This case study follows a nanobody, a single-domain antibody fragment, as its side chains are edited against an SRCR domain-containing protein from unclassified Streptomyces. Every structure and every effect on binding described here is the output of a prediction model, not of a laboratory measurement.

Target, SRCR domain-containing protein: MTESLPADVADVLAAVLNTDSPVHAALRRQVPHLSVRARCTCGCGTAYFELDTAEVAPAPADPGTVVAAEAQLVTEAGECPGKVLAFMEGGYLSWLEVCSWSDDIEVTLAAARHWIQPRS

Starting binder, a nanobody of 114 residues: QVQLVETGGGLVQPGGSLRLSCTASGFKRPIKLMTWYRQAPGKQRELVAVIRIELGFSNYTDSVRGRFTISRDNTKNMVYLQMNSLKPEDTAVYYCNVYGNDSWGQGTQVTVSS

Structure prediction before any mutation:
Amino acid sequence: MTESLPADVADVLAAVLNTDSPVHAALRRQVPHLSVRARCTCGCGTAYFELDTAEVAPAPADPGTVVAAEAQLVTEAGECPGKVLAFMEGGYLSWLEVCSWSDDIEVTLAAARHWIQPRS
Amino acid sequence: QVQLVETGGGLVQPGGSLRLSCTASGFKRPIKLMTWYRQAPGKQRELVAVIRIELGFSNYTDSVRGRFTISRDNTKNMVYLQMNSLKPEDTAVYYCNVYGNDSWGQGTQVTVSS
Repeated sequence: MTESLPADVADVLAAVLNTDSPVHAALRRQVPHLSVRARCTCGCGTAYFELDTAEVAPAPADPGTVVAAEAQLVTEAGECPGKVLAFMEGGYLSWLEVCSWSDDIEVTLAAARHWIQPRS
Repeated sequence: QVQLVETGGGLVQPGGSLRLSCTASGFKRPIKLMTWYRQAPGKQRELVAVIRIELGFSNYTDSVRGRFTISRDNTKNMVYLQMNSLKPEDTAVYYCNVYGNDSWGQGTQVTVSS
């Protein structure tokens, strides 16, 4: 059993679940209970989660699939080559998606750790 | 530059069906995620369905689960949304997105008689 999250996942989740909302507060409480059950094989770092729902309460949200948090990625040079999305299902974190639209800049979850702006 | 064109909208009666299509072009990288969103008048745009291309993994917002099916033609960059048992609350403009920037196409209007 995975006991802790990989650093890229942990750092990005911390950066995007950063508001005072009841949803984000609940999701932050879920993070210590998460493990990564799979990654996208393309090497982008998109992570699919596994979590024991008996151990922690769900967020107060739509019981279906919802985008719980998102952040645009801004490089040191000021480019915006992609975005991260945290999806939840039934009020539980389900996966963390790395979206990329740049042809010239490699966007991975590892790189995204450094490209999430905390405030505009 | 990525281009997305939504088609297949129309006027139907409650209980009817429509099949939306999304044609995607201009990609230089493999598409990993395709989504349908909808926006009703006076409402915020909301996720309807999402498909992860690599795994064939699909998910839905609760209000459409069991009625809508997202699917993909693996030989083409086309994504479909089959909408069955349509209800007046499904009335909206539907948009597809492959998670580019905040650029949205024209969408396709779905109107369910109320």

Residues are numbered sequentially along each chain, so antibody numbering schemes do not apply.

In its modelled pose, the starting binder lies across a sheet of target strands and the loops beside it. From CDR1, R29 packs on target W101, K28 forms a salt bridge with target D103, and K32 hydrogen-bonds to the backbone of target V98. The center is greasier: binder L47 covers target T65 and F87, while V50 and F57 rest on target W95. Around it, R52 forms a salt bridge with target E97, and E54 hydrogen-bonds to target T41. CDR3 contributes N101, packed on target W101, and D102, in a salt bridge with target K83.

This starting binder is the first reference. Each mutant is compared with the reference of its moment, which changes only when a mutant is predicted to be better.

Mutant 1: N101S

N101S likely disfavors complex formation, and by a wide margin; the reference stands. In CDR3, N101 packs on target W101. Serine is also polar but shorter, and the model finds no placement of this mutant that it trusts, so no new contacts can be read. The loss may reflect serine's shorter reach toward the tryptophan.

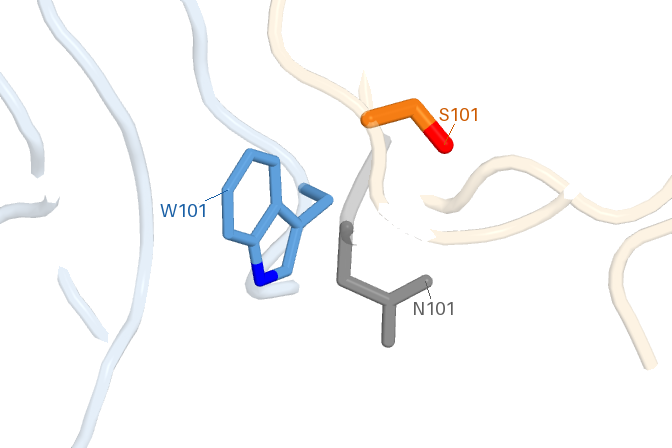
Close-up of N101S, laid onto the earlier design's pose, near target W101; the old side chain is gray, the new one orange and the target's residues blue. These views use one predicted model apiece and draw its polar contacts as dashes; the text counts only contacts that most of the models share.

Mutant 2: R52H

The R52H variant's predicted binding to the target falls far short of the reference, which is kept. In CDR2, R52 hydrogen-bonds to target Y48 and forms a salt bridge with target E97. H52 has neither contact and packs on target C40 instead. Nearby, binder N59 exchanges its hydrogen bond to target T65 for one to the backbone of M88. A likely reason for the drop is the lost charge pairing: histidine is mostly neutral near physiological pH, whereas arginine is positive.

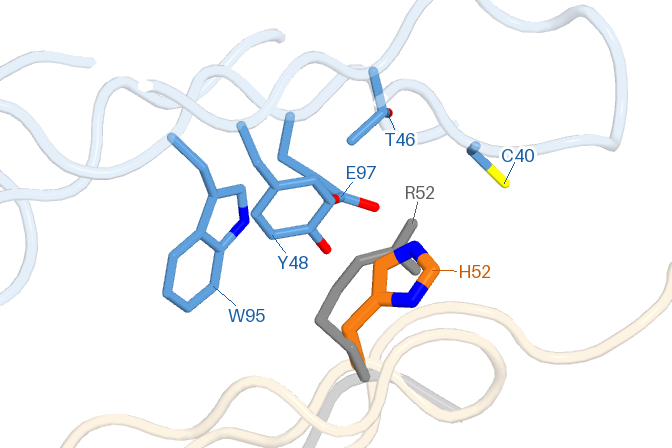
Close-up of R52H with target residues C40, T46, Y48, W95 and E97.

Mutant 3: R29K, L55G and N101S

The R29K, L55G, N101S variant is thought to leave this binder far less able to bind the target, so none of the three edits is carried forward. In the reference, R29 packs on target W101 and hydrogen-bonds to the backbone of target S102, L55 packs on target Y48, and N101 packs on target W101. The new pose is too uncertain to show what replaces them. N101S is also far worse alone, so this mutant cannot say what R29K or L55G does. Glycine does remove the whole side chain that meets Y48.

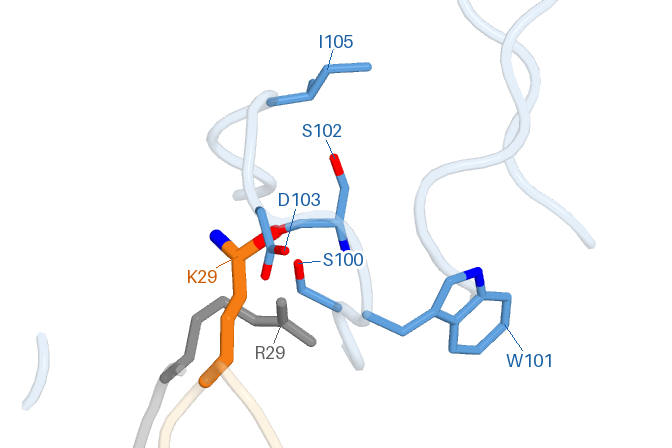
Close-up of R29K with target residues S100, W101, S102, D103 and I105.

Mutant 4: K28N, K32F and N101I

With K28N, K32F and N101I together, this binder is predicted to bind the target far less well than the reference, which remains in place. K28 had a salt bridge with target D103, and K32 a hydrogen bond to the backbone of target V98 along with packing on target C44. Two positive charges disappear from CDR1, and the polar N101 becomes greasy. The loss of charge may matter, but the edits are not separated and the model offers no reliable pose.

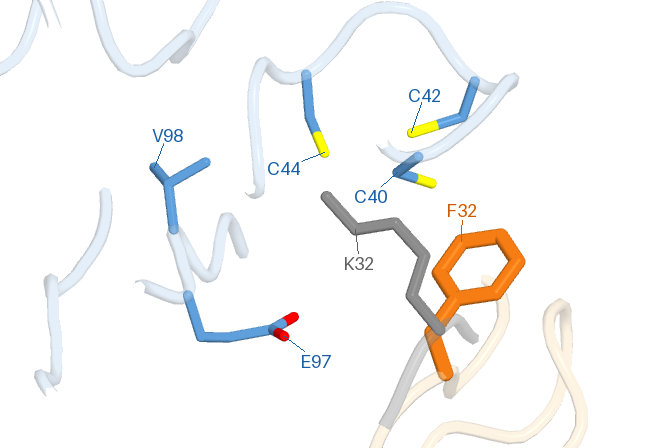
Close-up of K32F with target residues C40, C42, C44, E97 and V98.

Mutant 5: R52F

R52F likely disfavors complex formation, again strongly, and the reference does not change. This edit returns to the CDR2 arginine that pairs with target E97 and touches target Y48. Phenylalanine could in principle stack on a tyrosine, but it cannot form a salt bridge or a side-chain hydrogen bond. No dependable contacts are modelled for F52. As with histidine at this position, the missing positive charge opposite E97 is the simplest inference.

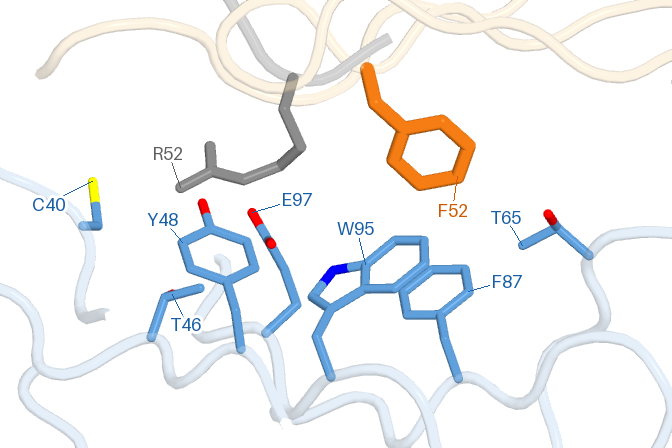
Close-up of R52F with target residues C40, T46, Y48, T65, F87, W95 and E97.

Mutant 6: G100Y

The G100Y variant's predicted binding to the target is better than that of the reference, and Y100 is carried forward. G100 sits in CDR3, only grazing target W101, and the much larger Y100 does little more there. The changes appear around it: binder Y99 now packs on target K83 and L47 reaches target V67, while K28 loses its packing on target D103 and N101 its packing on target W101. The new side chain's own contacts therefore do not explain the gain; it may come from a resettled loop.

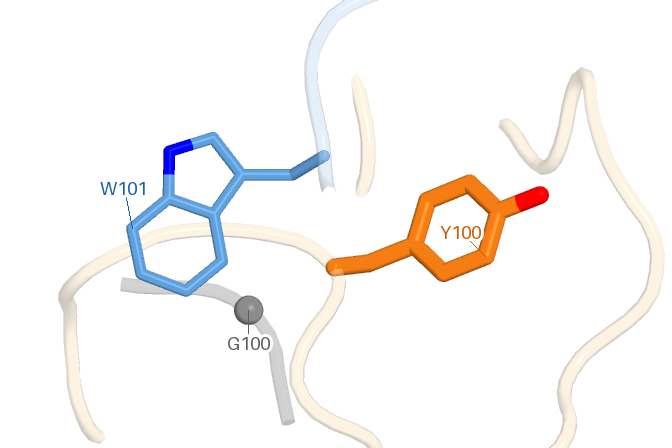
Close-up of G100Y near target W101.

Mutant 7: Y100P

The Y100P variant is thought to leave this binder much less able to bind the target, so the reference keeps Y100. The tyrosine made only slight contact with target W101, so little direct contact was at stake. The mutant's pose is not predicted with confidence. Proline restricts the backbone more than other residues do, and a CDR3 loop held in an unsuitable shape is a plausible cause.

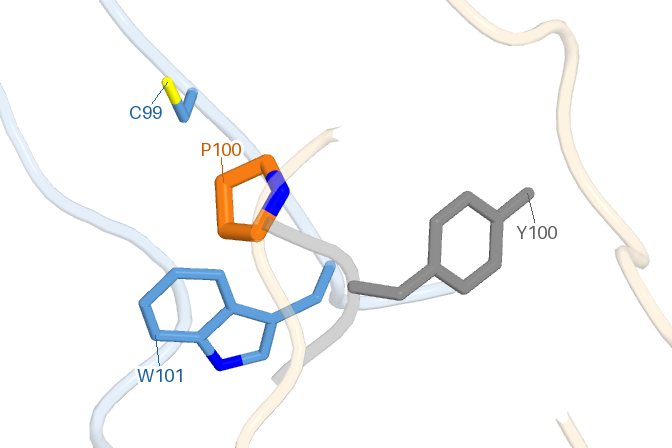
Close-up of Y100P with target residues C99 and W101.

Mutant 8: R52K, N59S and Y100L

Carrying R52K, N59S and Y100L together, this binder is predicted to bind the target better than the reference, and all three edits are carried forward. K52 keeps the salt bridge with target E97 and the packing on target Y48, though not the hydrogen bond to Y48. S59 keeps a hydrogen bond to target T65 but gives up the one to target E89. L100, like Y100, only brushes target W101. Elsewhere, binder L33 gains packing on target F87. Lysine's preserved positive charge fits the pairing with E97, but the gain belongs to the trio and cannot be assigned to one edit.

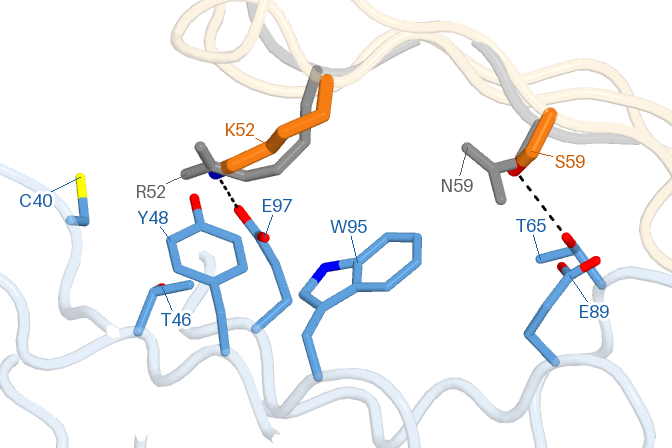
Close-up of R52K and N59S with target residues C40, T46, Y48, T65, E89, W95 and E97.

Mutant 9: N101G

N101G likely leaves complex formation about unaffected, and the reference keeps N101. In this reference the asparagine has only a marginal contact with target W101, and G101 sits there just as lightly. That may be why removing the side chain costs so little here, whereas N101S was costly in the starting binder, where N101 packed on that tryptophan. The importance of this position seems to depend on the rest of CDR3.

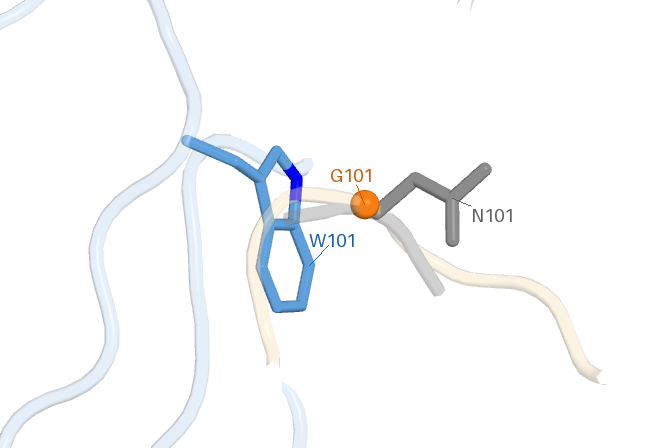
Close-up of N101G near target W101.

Mutant 10: Y99F

The Y99F variant's predicted binding to the target is about level with the reference, which keeps Y99. This CDR3 tyrosine packs on target K83, L85 and C99, and F99 packs on the same three residues. The edit removes only the hydroxyl group, so the aromatic ring probably does most of the work.

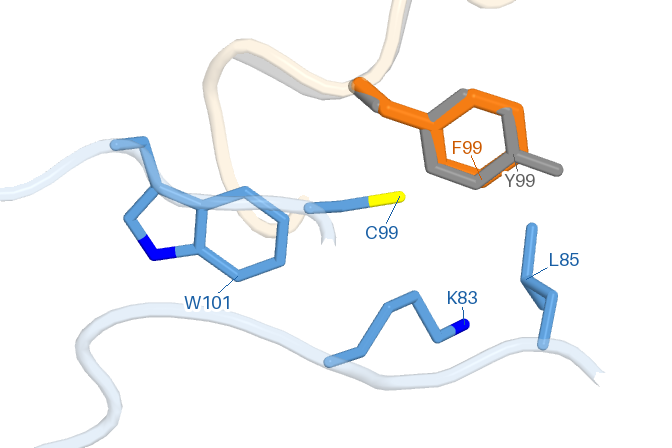
Close-up of Y99F with target residues K83, L85, C99 and W101.

Mutant 11: V50A, K52R and Y99R

The V50A, K52R, Y99R variant is thought to leave this binder far less able to bind the target, and the reference is unchanged. A50 still packs on target W95 and adds F87. R52 keeps the salt bridge with target E97 and gains hydrogen bonds to target T46 and Y48. R99, however, leaves target K83, L85 and C99 for target W101, and binder L33 loses its packing on F87. The extra polar contacts evidently do not compensate. Moving a positive side chain into the place of an aromatic one beside K83 is a likely problem, though the edits came together.

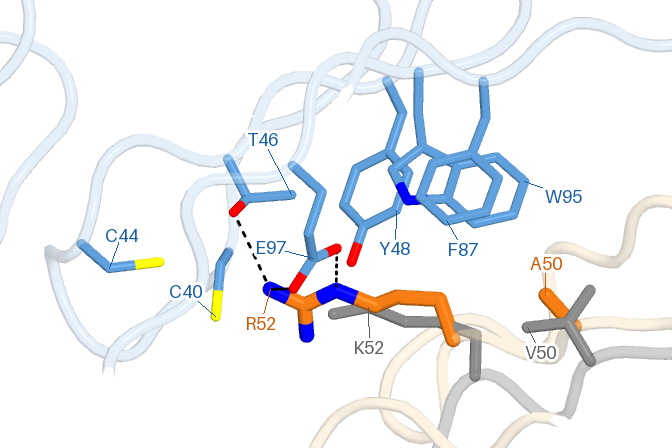
Close-up of K52R and V50A with target residues C40, C44, T46, Y48, F87, W95 and E97.

Mutant 12: Y99S

Carrying Y99S, this binder is predicted to bind the target far less well than the reference, so Y99 stays. S99 touches target C99 but no longer reaches K83 or L85, and binder L33 loses its packing on target F87. Serine is small and has no ring, which probably leaves this patch poorly covered.

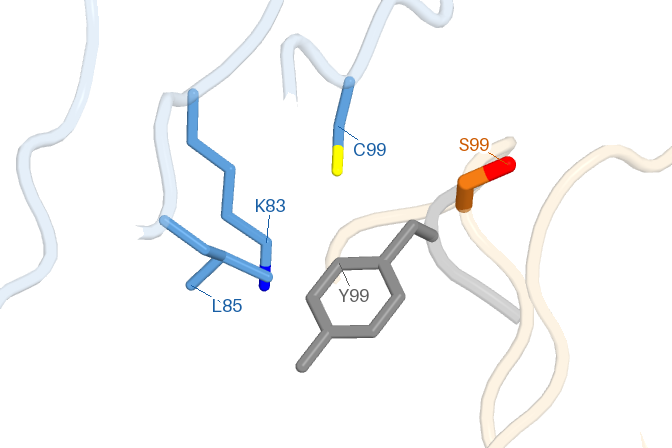
Close-up of Y99S with target residues K83, L85 and C99.

Mutant 13: E54S, F57L and Y99W

E54S, F57L and Y99W together likely disfavor complex formation by a wide margin, and none is kept. In the reference, E54 hydrogen-bonds to target T41 and Y48, F57 packs on target W95, and Y99 covers target K83, L85 and C99. E54S removes a negative charge, F57L an aromatic ring, and Y99W enlarges one. With three edits at once and no trustworthy pose, the cause cannot be narrowed further.

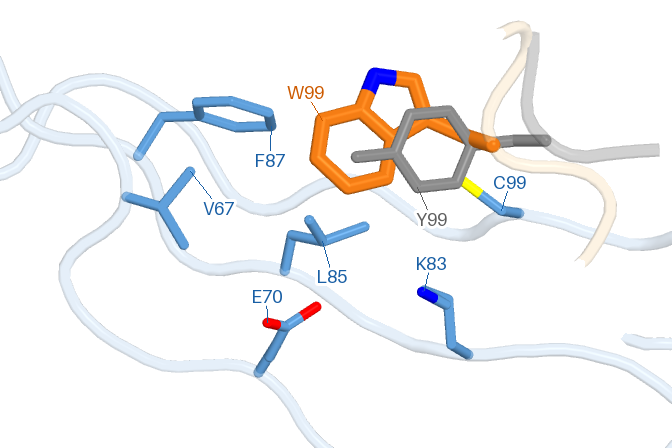
Close-up of Y99W with target residues V67, E70, K83, L85, F87 and C99.

Mutant 14: L33F

The L33F variant's predicted binding to the target is worse than that of the reference, which keeps L33. This CDR1 leucine packs on target F87 and E97. F33 still meets E97 and adds target L85 and C99, but loses F87, and neighboring K52 loses its packing on E97. The bulkier ring perhaps fits less well in this crowded center.

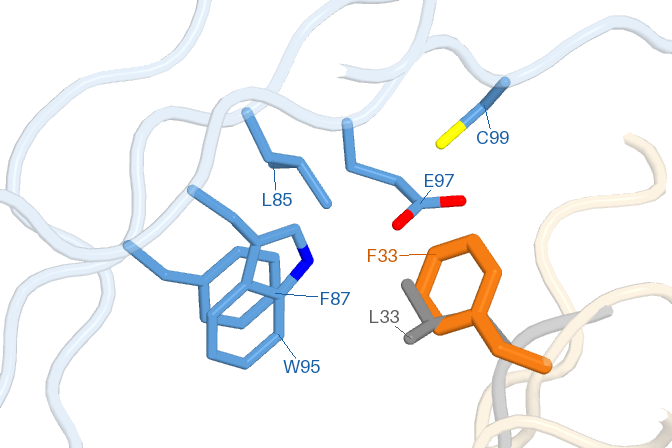
Close-up of L33F with target residues L85, F87, W95, E97 and C99.

Mutant 15: L33V

The L33V variant is thought to leave this binder far less able to bind the target, and L33 is retained. V33 packs on target E97 but not on target F87. Valine is greasy like leucine but shorter, so lost reach toward F87 is a reasonable explanation.

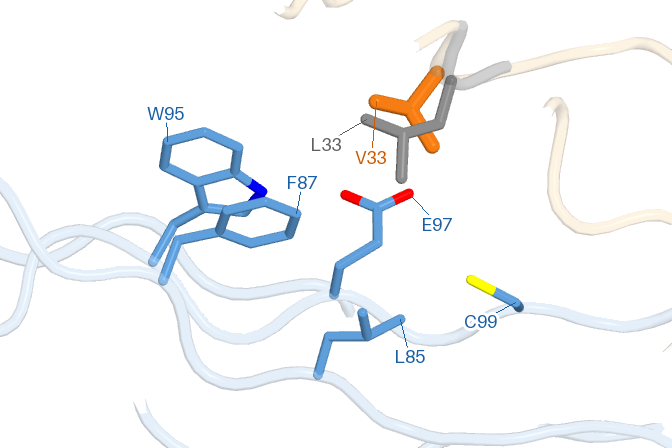
Close-up of L33V with target residues L85, F87, W95, E97 and C99.

Mutant 16: R29N, E54Q and Y99R

With R29N, E54Q and Y99R, this binder is predicted to bind the target far less well than the reference, which stands. N29 replaces R29's several contacts with target S100, W101 and S102 by one hydrogen bond to target D103. Q54 keeps a hydrogen bond to target T41 but not the one to Y48. R99 again turns to target W101, abandoning K83, L85 and C99. Less contact at all three positions may contribute, in shares that remain unknown.

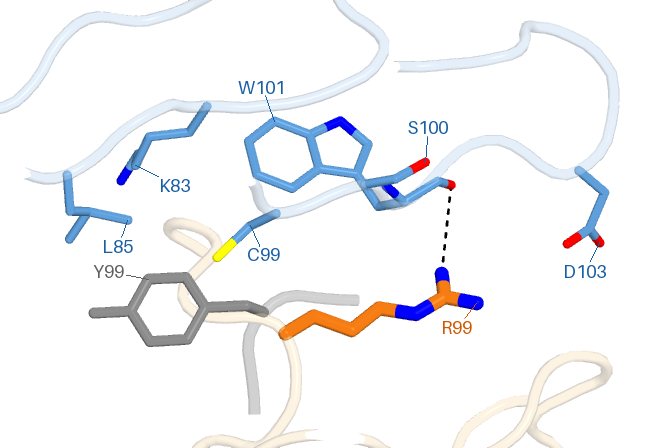
Close-up of Y99R with target residues K83, L85, C99, S100, W101 and D103.

Mutant 17: V50Q

V50Q likely disfavors complex formation, strongly so, and V50 stays. This CDR2 valine packs on target W95 in the greasy center of the interface. Glutamine is longer and polar, and the model settles on no clear pose for it. A polar group placed against the tryptophan is the probable difficulty.

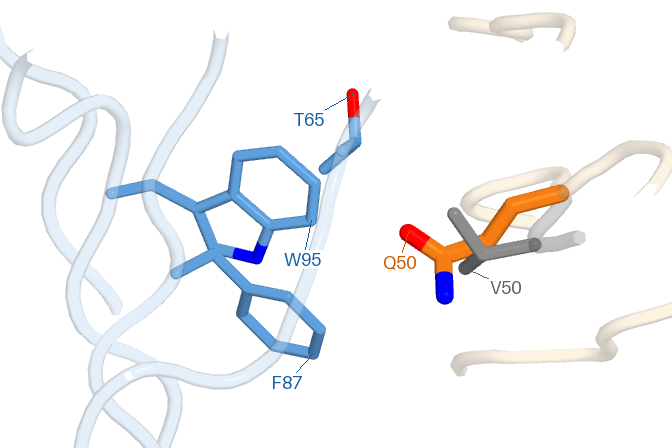
Close-up of V50Q with target residues T65, F87 and W95.

Mutant 18: Y99E

The Y99E variant's predicted binding to the target is far below that of the reference, which again keeps Y99. E99 loses target K83, L85 and C99 and only skims target S100 and W101. Its negative charge could have suited K83, yet no such contact is modelled. The missing aromatic cover is the likelier reason.

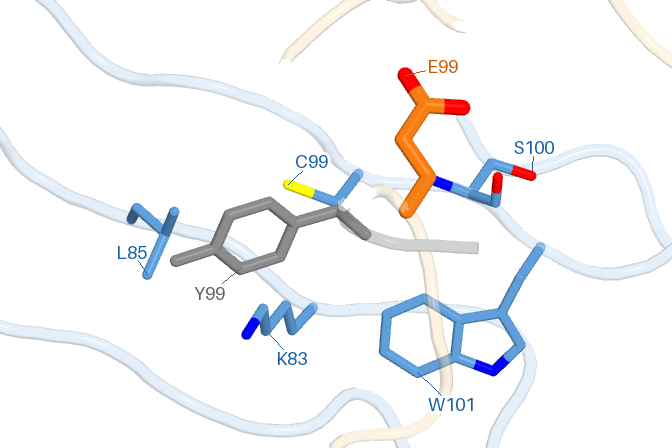
Close-up of Y99E with target residues K83, L85, C99, S100 and W101.

The overall best

The best design is therefore the one formed at the eighth mutant. It differs from the starting binder by R52K, N59S and G100L, and is predicted to bind far better than that start.

Final binder: QVQLVETGGGLVQPGGSLRLSCTASGFKRPIKLMTWYRQAPGKQRELVAVIKIELGFSSYTDSVRGRFTISRDNTKNMVYLQMNSLKPEDTAVYYCNVYLNDSWGQGTQVTVSS

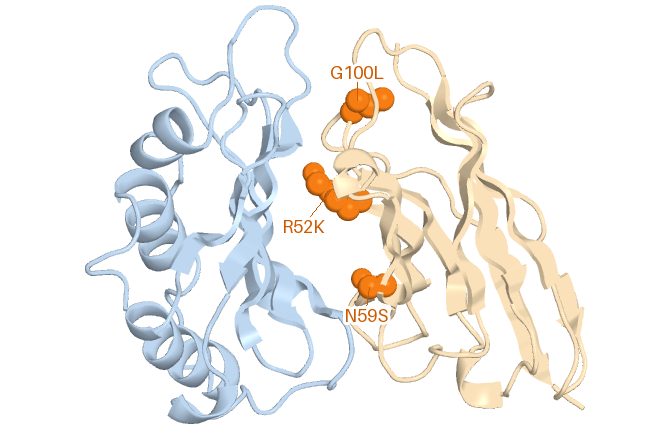
The whole final complex, with the target in pale blue, the binder in pale orange and the side chains that differ from the start as orange spheres.

What this target wants from a binder

The predictions favor a greasy center framed by charged and polar contacts. Against target F87 and W95, they favor leucine at binder position 33 and valine at 50. Phenylalanine or valine at 33 is worse, and so is glutamine at 50.

Position 52 faces target E97 and calls for a positive side chain. Arginine and lysine both form the salt bridge; histidine and phenylalanine are best avoided. Which of the two positive residues is better remains open, because they were never compared alone.

Position 99 needs an aromatic ring of moderate size over target K83, L85 and C99. Tyrosine and phenylalanine serve about equally, while serine and glutamate fail in the model. Arginine and tryptophan appear only in poor combinations, so the case against them is weaker.

At position 100, tyrosine improves on glycine, leucine belongs to a better trio, and proline is to be avoided. Position 101 depends on context: serine is costly in the starting binder, but glycine is tolerated in the final one.

R29, E54, L55 and F57 make sensible contacts with the target, but were edited only in groups. Keeping them is the cautious choice, not a proven requirement.